The target was the bacterial ribosomal processing cysteine protease Prp: MLEIRILDKKDAICVRAEGHTGYAEEGKDIVCAGVSALLQTLLMWLAEEYGDRLEVEKRKGFLQVTFPAEEKSRFVFSVFLKGLREIERIYSKHLDIKEVKNDV

The starting nanobody, numbered sequentially along its chain like the target, was: QVQLQESGGGLVQAGGSLRLSCAASGTTISINLAGWYRQAPGKEREFVATISYLGRTYYADSVKGRFTISRDNAKNTVYLQMNSLKPEDTAVYYCAVLDLGVSMESSRAYYWGQGTQVTVSS

Computed backbone of the complex, before any changes:
Amino acid sequence: MLEIRILDKKDAICVRAEGHTGYAEEGKDIVCAGVSALLQTLLMWLAEEYGDRLEVEKRKGFLQVTFPAEEKSRFVFSVFLKGLREIERIYSKHLDIKEVKNDV
Amino acid sequence: QVQLQESGGGLVQAGGSLRLSCAASGTTISINLAGWYRQAPGKEREFVATISYLGRTYYADSVKGRFTISRDNAKNTVYLQMNSLKPEDTAVYYCAVLDLGVSMESSRAYYWGQGTQVTVSS
Repeated sequence: MLEIRILDKKDAICVRAEGHTGYAEEGKDIVCAGVSALLQTLLMWLAEEYGDRLEVEKRKGFLQVTFPAEEKSRFVFSVFLKGLREIERIYSKHLDIKEVKNDV
Repeated sequence: QVQLQESGGGLVQAGGSLRLSCAASGTTISINLAGWYRQAPGKEREFVATISYLGRTYYADSVKGRFTISRDNAKNTVYLQMNSLKPEDTAVYYCAVLDLGVSMESSRAYYWGQGTQVTVSS
């Protein structure tokens, strides 16, 4: 299972991906391929838009991206989140997404 | 194996200029986010400049108008032209590359050079 946790902090959004989709072996896992395409495109857009304000942490089986939360980034992120949620809906045993708002 | 080699540091008088170079191997600068950071003694490493894979440039406020980042994709090299140098610019300058790959098999986001000393005398 790949777990995606989205922390919406007033001025920033933190997206954490941890684990593996485990749908099929490496190179044949279409769930992994779909998630990776969406995250790759999002990360490339964030890097171009925010430069040094983009924060990335990587370890084996772990990716965390933190970026400024503003109207533009929220809009773009919402598009990628729709794609990720559709994959989760179809492949719910392989992808789990939870959103956490931390500004109450 | 990623290696970043800085060169071009040294001692210069205030108002002078230096050009730093960072040659990369084992990674491709033109498809990642490449840049320069600096660290003065007793301080945290701070951002100086980056250049995106599409060539957009970003600068710290303290260096805007004085420093210019550029790259040569054929040489896989990024540059920092530093003009109107001030004593406050004295630091070790580090080349950095942020790897934009999202593979869950990846174990590192940032690659760093060894640093080059820049000293600006008053």

All structures and changes in binding described here were predicted by computer, and none was measured in the lab.

## Round 1: Y110 in CDR3

The first replacement, Y to D at position 110 of the binder, scored far below the starting design. The tyrosine had only grazed the target's L54 and V56, yet with aspartate there the complex could not be placed with confidence. A short, charged side chain may be a poor neighbour for those nonpolar residues, although such light contacts hardly explained so large a drop.

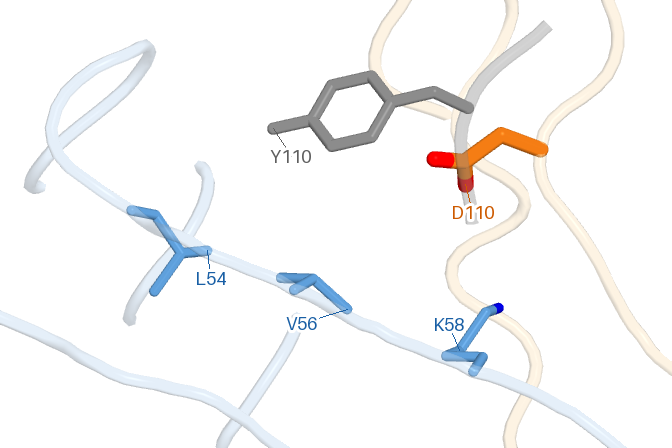
Y to D at binder position 110 beside target L54, V56 and K58, with the old side chain in gray, the new one in orange and the target's residues in blue. Here and below, any dashes link polar atoms that lie close in one sampled model; only those that persist from model to model count as bonds in the text.

## Round 2: A109 in CDR3

Changing A to E at position 109 was expected to hurt binding badly. The alanine had rested against V56, E57 and K58 on a strand of the target, and the variant gave no reliable pose. Glutamate could in principle pair with that lysine, but it also brings extra bulk and a negative charge next to the target's E57. Crowding or repulsion may have outweighed any attraction.

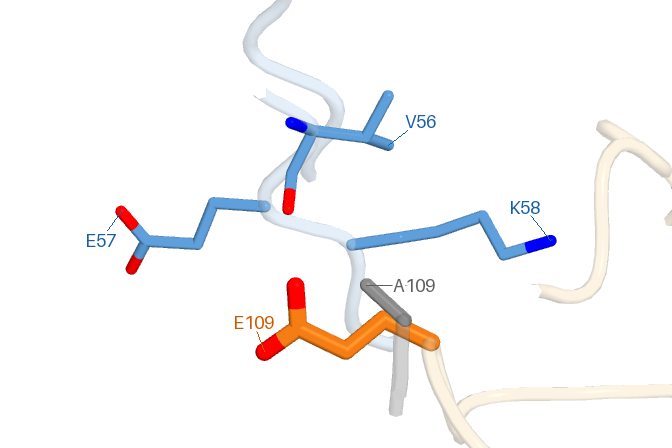
A to E at binder position 109, with target V56, E57 and K58.

## Round 3: M104 in CDR3

With M to F at position 104, the design scored below the start. The methionine had packed against the target's G61 and F62, with a hydrogen bond between its backbone and that of G61. Phenylalanine kept all of this and also reached the target's L2, A17 and L63. Touching more residues therefore did not make a better design. Perhaps the rigid ring fitted less comfortably than the flexible methionine, but the contacts alone did not account for the loss.

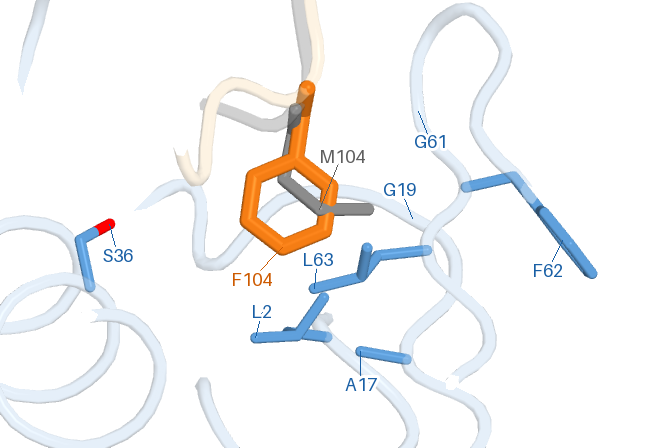
M to F at binder position 104, among target L2, A17, G19, S36, G61, F62 and L63.

## Round 4: S107 in CDR3

Replacing S with G at position 107 was expected to help, and this variant took over from the start as the working design. The serine had brushed the target's K58, R59 and K60, and glycine stayed in faint contact with just the first two. The more telling change was nearby, where the binder's M104 now also packed against target A17 and L63. Glycine allows backbone angles that other residues resist, so it may have let the loop seat that methionine more fully.

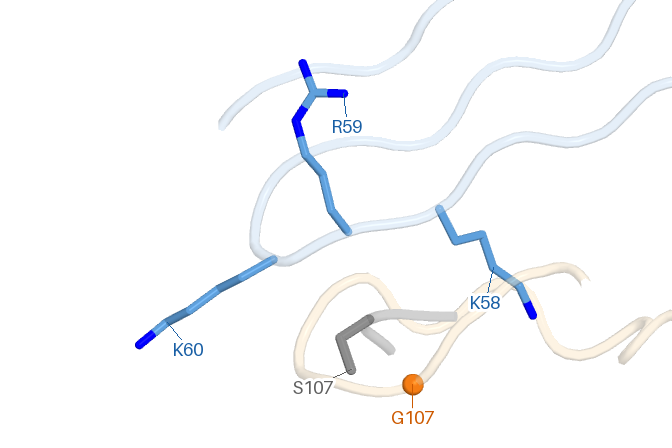
S to G at binder position 107, near target K58, R59 and K60.

## Round 5: D99 in CDR3

D to E at position 99 scored far below the working design. The aspartate had held the target's K58 in two ways, through a salt bridge and through a hydrogen bond from its own backbone. With glutamate, no dependable binding mode emerged. Since the charge was the same and the side chain only one carbon longer, the position seemed to depend on exactly where the carboxylate sat.

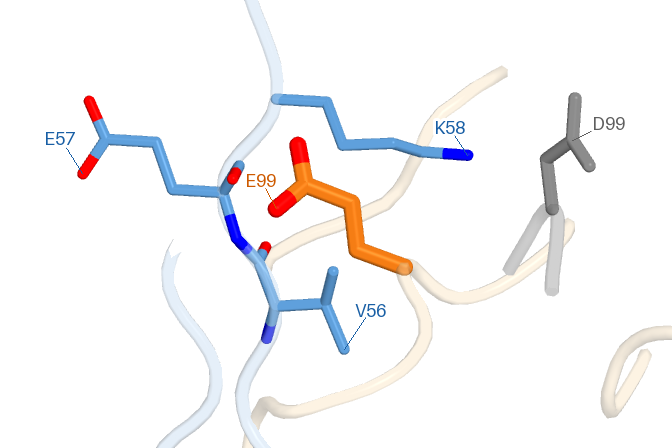
D to E at binder position 99, with the variant laid onto the earlier design's pose beside target V56, E57 and K58.

## Round 6: G101 in CDR3

A large predicted loss followed G to F at position 101. The glycine's backbone had formed a hydrogen bond with the target's K58, and the phenylalanine variant had no convincing pose. The binder's residues on either side both bonded to target Q40 through their backbones, so this stretch lay close against the surface. There was probably no room for a ring, or the loop needed a shape that glycine adopts more easily.

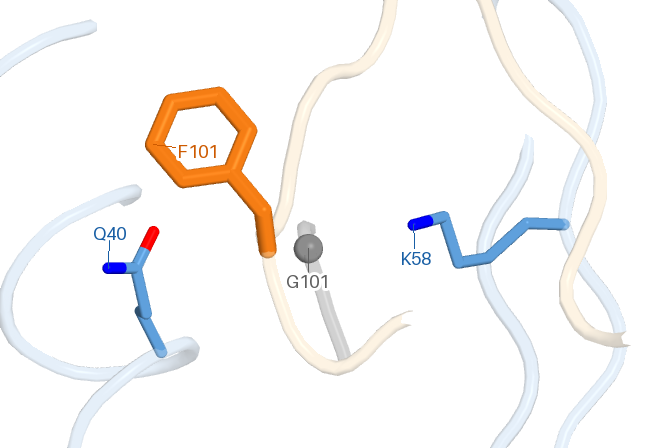
G to F at binder position 101, with target Q40 and K58.

## Round 7: L33 in CDR1

The variant with L to Y at position 33 scored below the working design. Leucine had packed against the target's G51, in the loop after a helix, and tyrosine kept that contact while adding A47 of the helix itself. No hydrogen bond to the target appeared for the new hydroxyl. A large, partly polar ring may have suited these small residues less well than leucine did, though the contacts showed no clear defect.

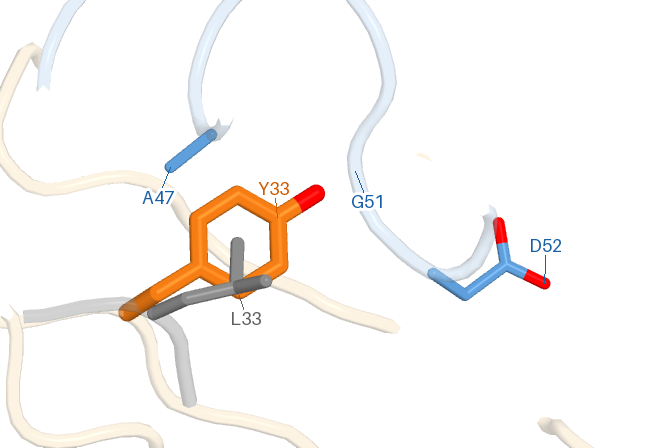
L to Y at binder position 33, with target A47, G51 and D52.

## Round 8: V102 in CDR3

Swapping V for I at position 102 was expected to hurt. Both residues sat among the target's S36, L39, Q40, L43 and L63, and both made a backbone hydrogen bond to Q40. The difference showed up further along the loop, where the binder's A109 lost its packing against target E57. Valine may already have filled this largely nonpolar site, so that one more carbon nudged the loop out of place.

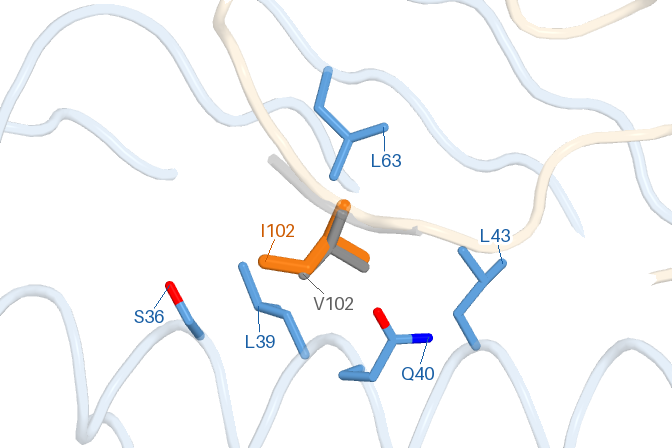
V to I at binder position 102, surrounded by target S36, L39, Q40, L43 and L63.

## Round 9: Y110 in CDR3

Y to M at position 110 left the design scoring far below the working design. In the G107 background, the tyrosine had made a hydrogen bond to the backbone of the target's L54. Methionine offered neither the hydroxyl nor the ring, and its pose was too uncertain to interpret. Because an uncharged, nonpolar residue also did badly, aspartate's charge was unlikely to be the whole story in round 1.

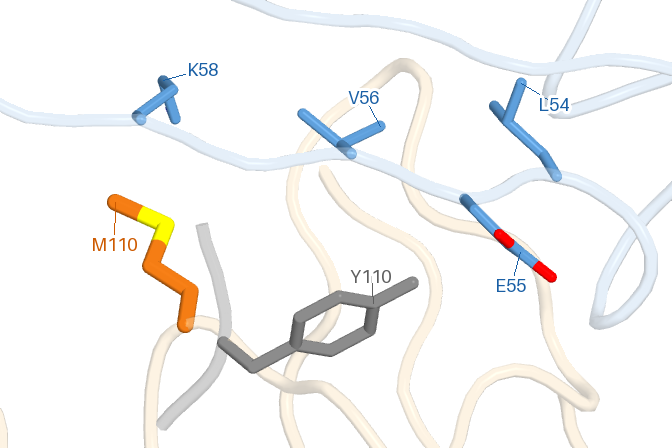
Y to M at binder position 110, with the variant laid onto the earlier design's pose beside target L54, E55, V56 and K58.

## Round 10: Y53 in CDR2

Changing Y to M at position 53 was expected to hurt considerably. The tyrosine had lain against M44 and E48 on the target's helix, whereas the methionine variant could not be docked with confidence. Methionine might have seemed a reasonable partner for another methionine, but with no trustworthy structure, the cause of the drop remained open.

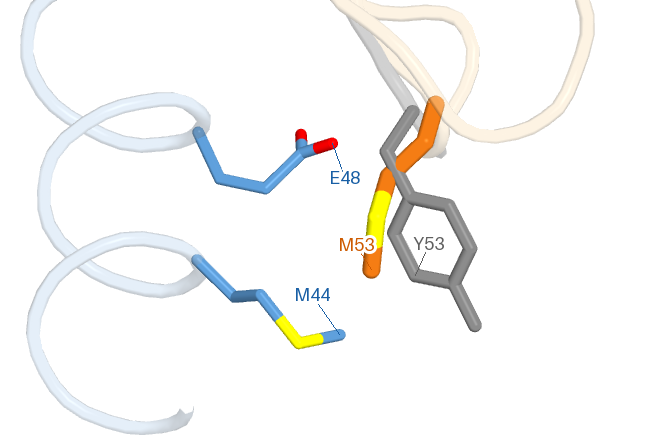
Y to M at binder position 53, with the variant laid onto the earlier design's pose beside target M44 and E48.

## Round 11: M104 in CDR3

M to F at position 104, this time alongside G107, scored far below the working design. The methionine had been packing against target A17, G61, F62 and L63 while keeping its backbone bond to G61. Unlike in round 3, phenylalanine produced no credible pose. Methionine already reached A17 and L63 in this background, so the ring may have had little to add and less room to settle. The same replacement could evidently cost more or less depending on the rest of the loop.

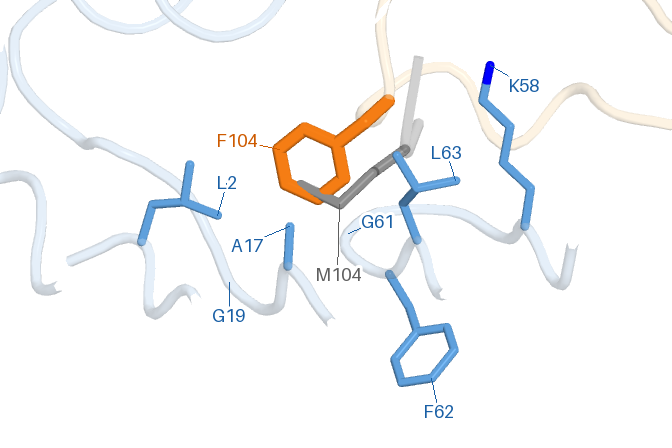
M to F at binder position 104 in the G107 background, among target L2, A17, G19, K58, G61, F62 and L63.

## Round 12: R56 in CDR2

Replacing R with Y at position 56 was expected to hurt. The arginine had formed a salt bridge with the target's E49 and a hydrogen bond to the backbone of E48. Tyrosine lost both and only skimmed E48. This acidic end of the helix appeared to prefer a long, positively charged hydrogen bond donor to a neutral ring.

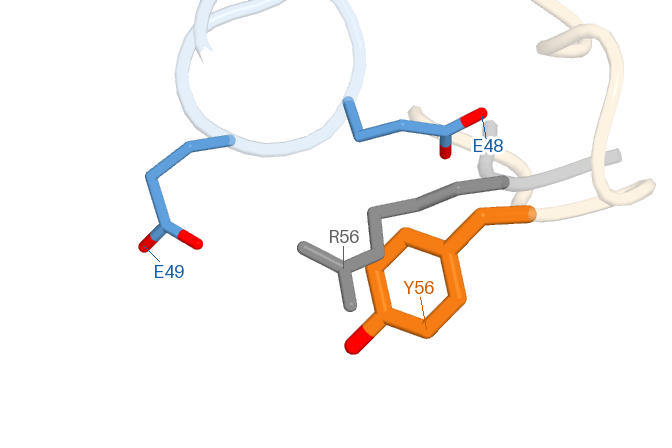
R to Y at binder position 56, with target E48 and E49.

## Round 13: Y110 in CDR3

With Y to F at position 110, the design fell far below the working design. The hydrogen bond to the backbone of target L54 disappeared, and the ring made only slight contact with target V56. The binder's R56 gained packing against target E48, which did not make up the difference. As this replacement removed only the hydroxyl, it was the clearest hint that the group mattered. Neither aspartate nor methionine could have put a hydroxyl in that place either.

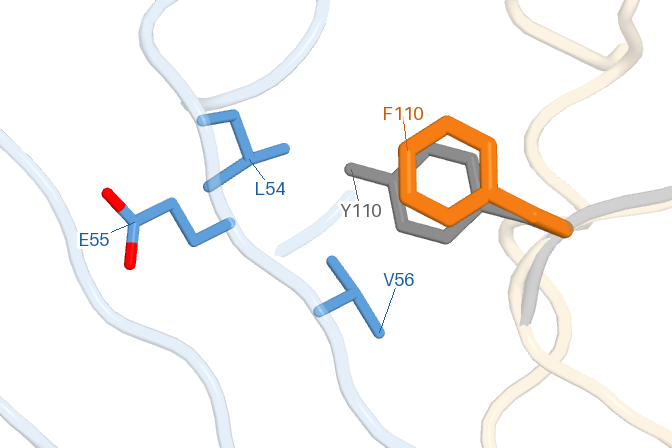
Y to F at binder position 110, with target L54, E55 and V56.

## Round 14: Y58 in CDR2

Y to F at position 58 scored above the working design and was carried forward together with G107. The tyrosine had made a hydrogen bond to the backbone of target E48 and packed against G51. Phenylalanine gave up the bond but lay against the target's E49, Y50 and G51, a spread of contacts that tyrosine had shown in the starting design. Without a hydroxyl to satisfy, the ring may have settled better over the end of the helix. The same chemical change had been costly at position 110, so a hydroxyl's worth depended on its site.

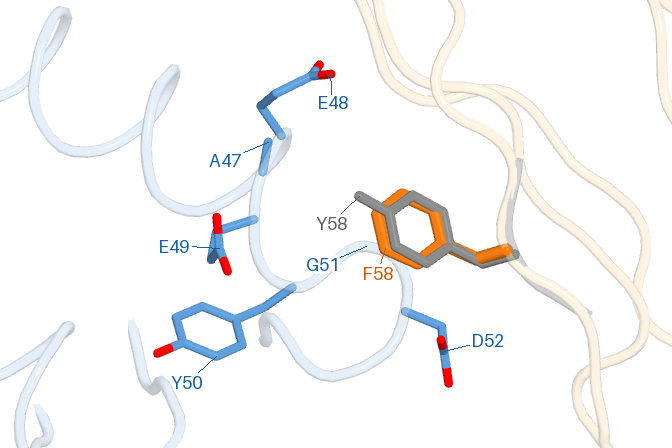
Y to F at binder position 58, with target A47, E48, E49, Y50, G51 and D52.

## Round 15: M104 in CDR3

The replacement of M with V at position 104 was expected to hurt severely. Valine lost the packing against target A17, G61, F62 and L63, along with the backbone bond to G61, and touched C32 instead. The disturbance spread: the binder's L100 and V102 lost their backbone bonds to target Q40, and its Y53 lost a bond to the backbone of target M44, although L100 gained packing on M44. Taken with the phenylalanine results, this suggested that the site suited a long, flexible, unbranched side chain, which helped hold the loop in position.

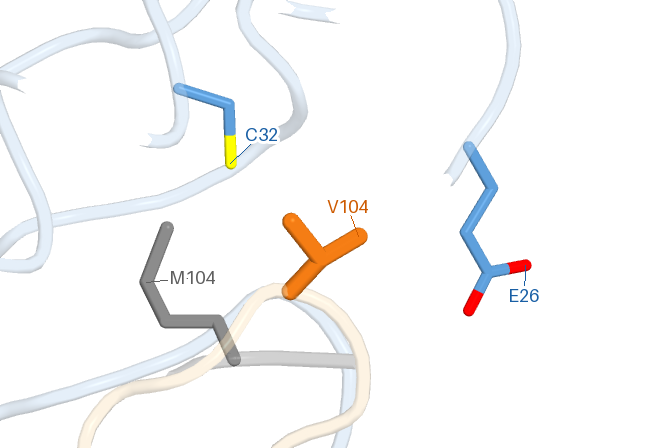
M to V at binder position 104, with the old binder laid onto the new pose near target E26 and C32.

## Round 16: D99 in CDR3

D to S at position 99 scored far below the working design. Both the salt bridge and the backbone hydrogen bond to target K58 were lost, leaving serine in only marginal contact with the lysine. The binder's L100 picked up packing on target M44, but that did not compensate. Glutamate had kept the charge at the wrong length, and serine was short but neutral, so the position seemed to need both of aspartate's features.

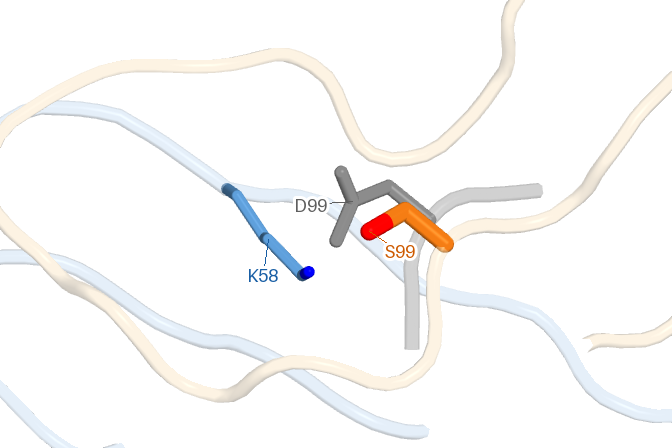
D to S at binder position 99, next to target K58.

## Round 17: Y53 in CDR2

Changing Y to R at position 53 was expected to help, and the variant became the working design. The tyrosine had packed against target M44 and bonded to its backbone. Arginine gave up both contacts and made a hydrogen bond to target E48 through its own backbone. The ring was therefore dispensable, and its loss alone was unlikely to explain the methionine result in round 10. A positive charge near the acidic E48 and E49 may have been favorable, but no salt bridge from R53 was seen, so that explanation stayed tentative.

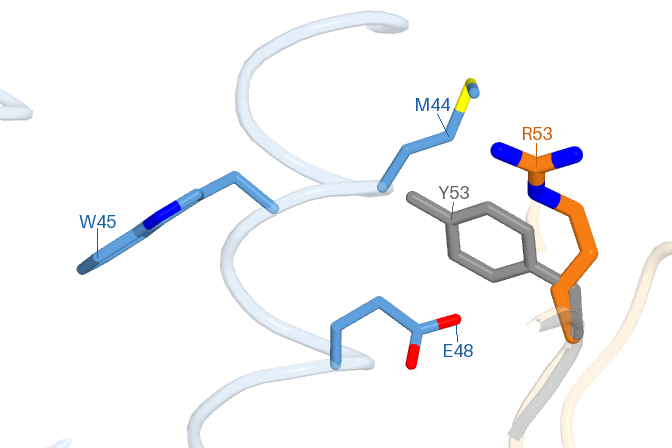
Y to R at binder position 53, with target M44, W45 and E48.

## The final design and what the target favored

The best design overall carried S to G at position 107, Y to F at position 58 and Y to R at position 53. It scored far above the start, with a confidently predicted interface.

Its sequence was: QVQLQESGGGLVQAGGSLRLSCAASGTTISINLAGWYRQAPGKEREFVATISRLGRTFYADSVKGRFTISRDNAKNTVYLQMNSLKPEDTAVYYCAVLDLGVSMESGRAYYWGQGTQVTVSS

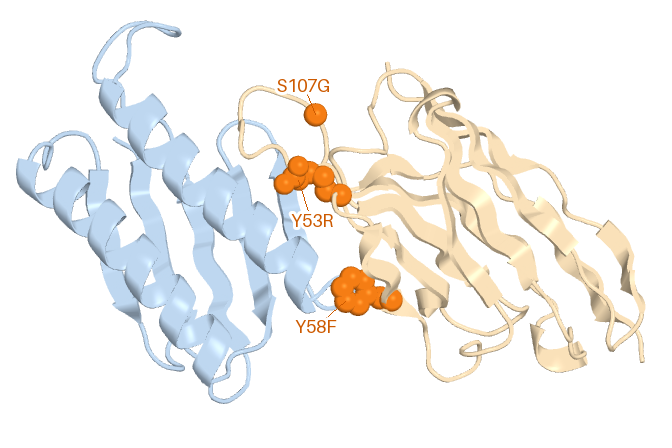
The whole final complex, with the target in pale blue, the binder in pale orange and the side chains that differ from the start as orange spheres.

The predictions favored a CDR3 fitted closely between the target's helix and strands. That meant a short acid at binder position 99 for target K58, glycine at 101, a compact valine at 102 against target L39, L43 and L63, and a flexible methionine at 104 against target A17, G61, F62 and L63. Backbone hydrogen bonds to target Q40, K58 and G61 accompanied this fit. Glycine was preferred to serine at binder position 107, and alanine to glutamate at 109. Tyrosine beat every alternative tried at 110, even though it made no clear contact in the final model.

Around the target's acidic E48 and E49 and the loop beyond them, the predictions favored arginine at binder positions 53 and 56, phenylalanine at 58, and leucine over tyrosine at 33. They argued against adding bulk at 101, 102 or 104, shortening 104, changing the length or charge of 99, removing the hydroxyl at 110, or giving up the salt bridge from 56. Extra contacts did not by themselves improve predicted binding, and even a single added carbon could hurt where the loop already fitted.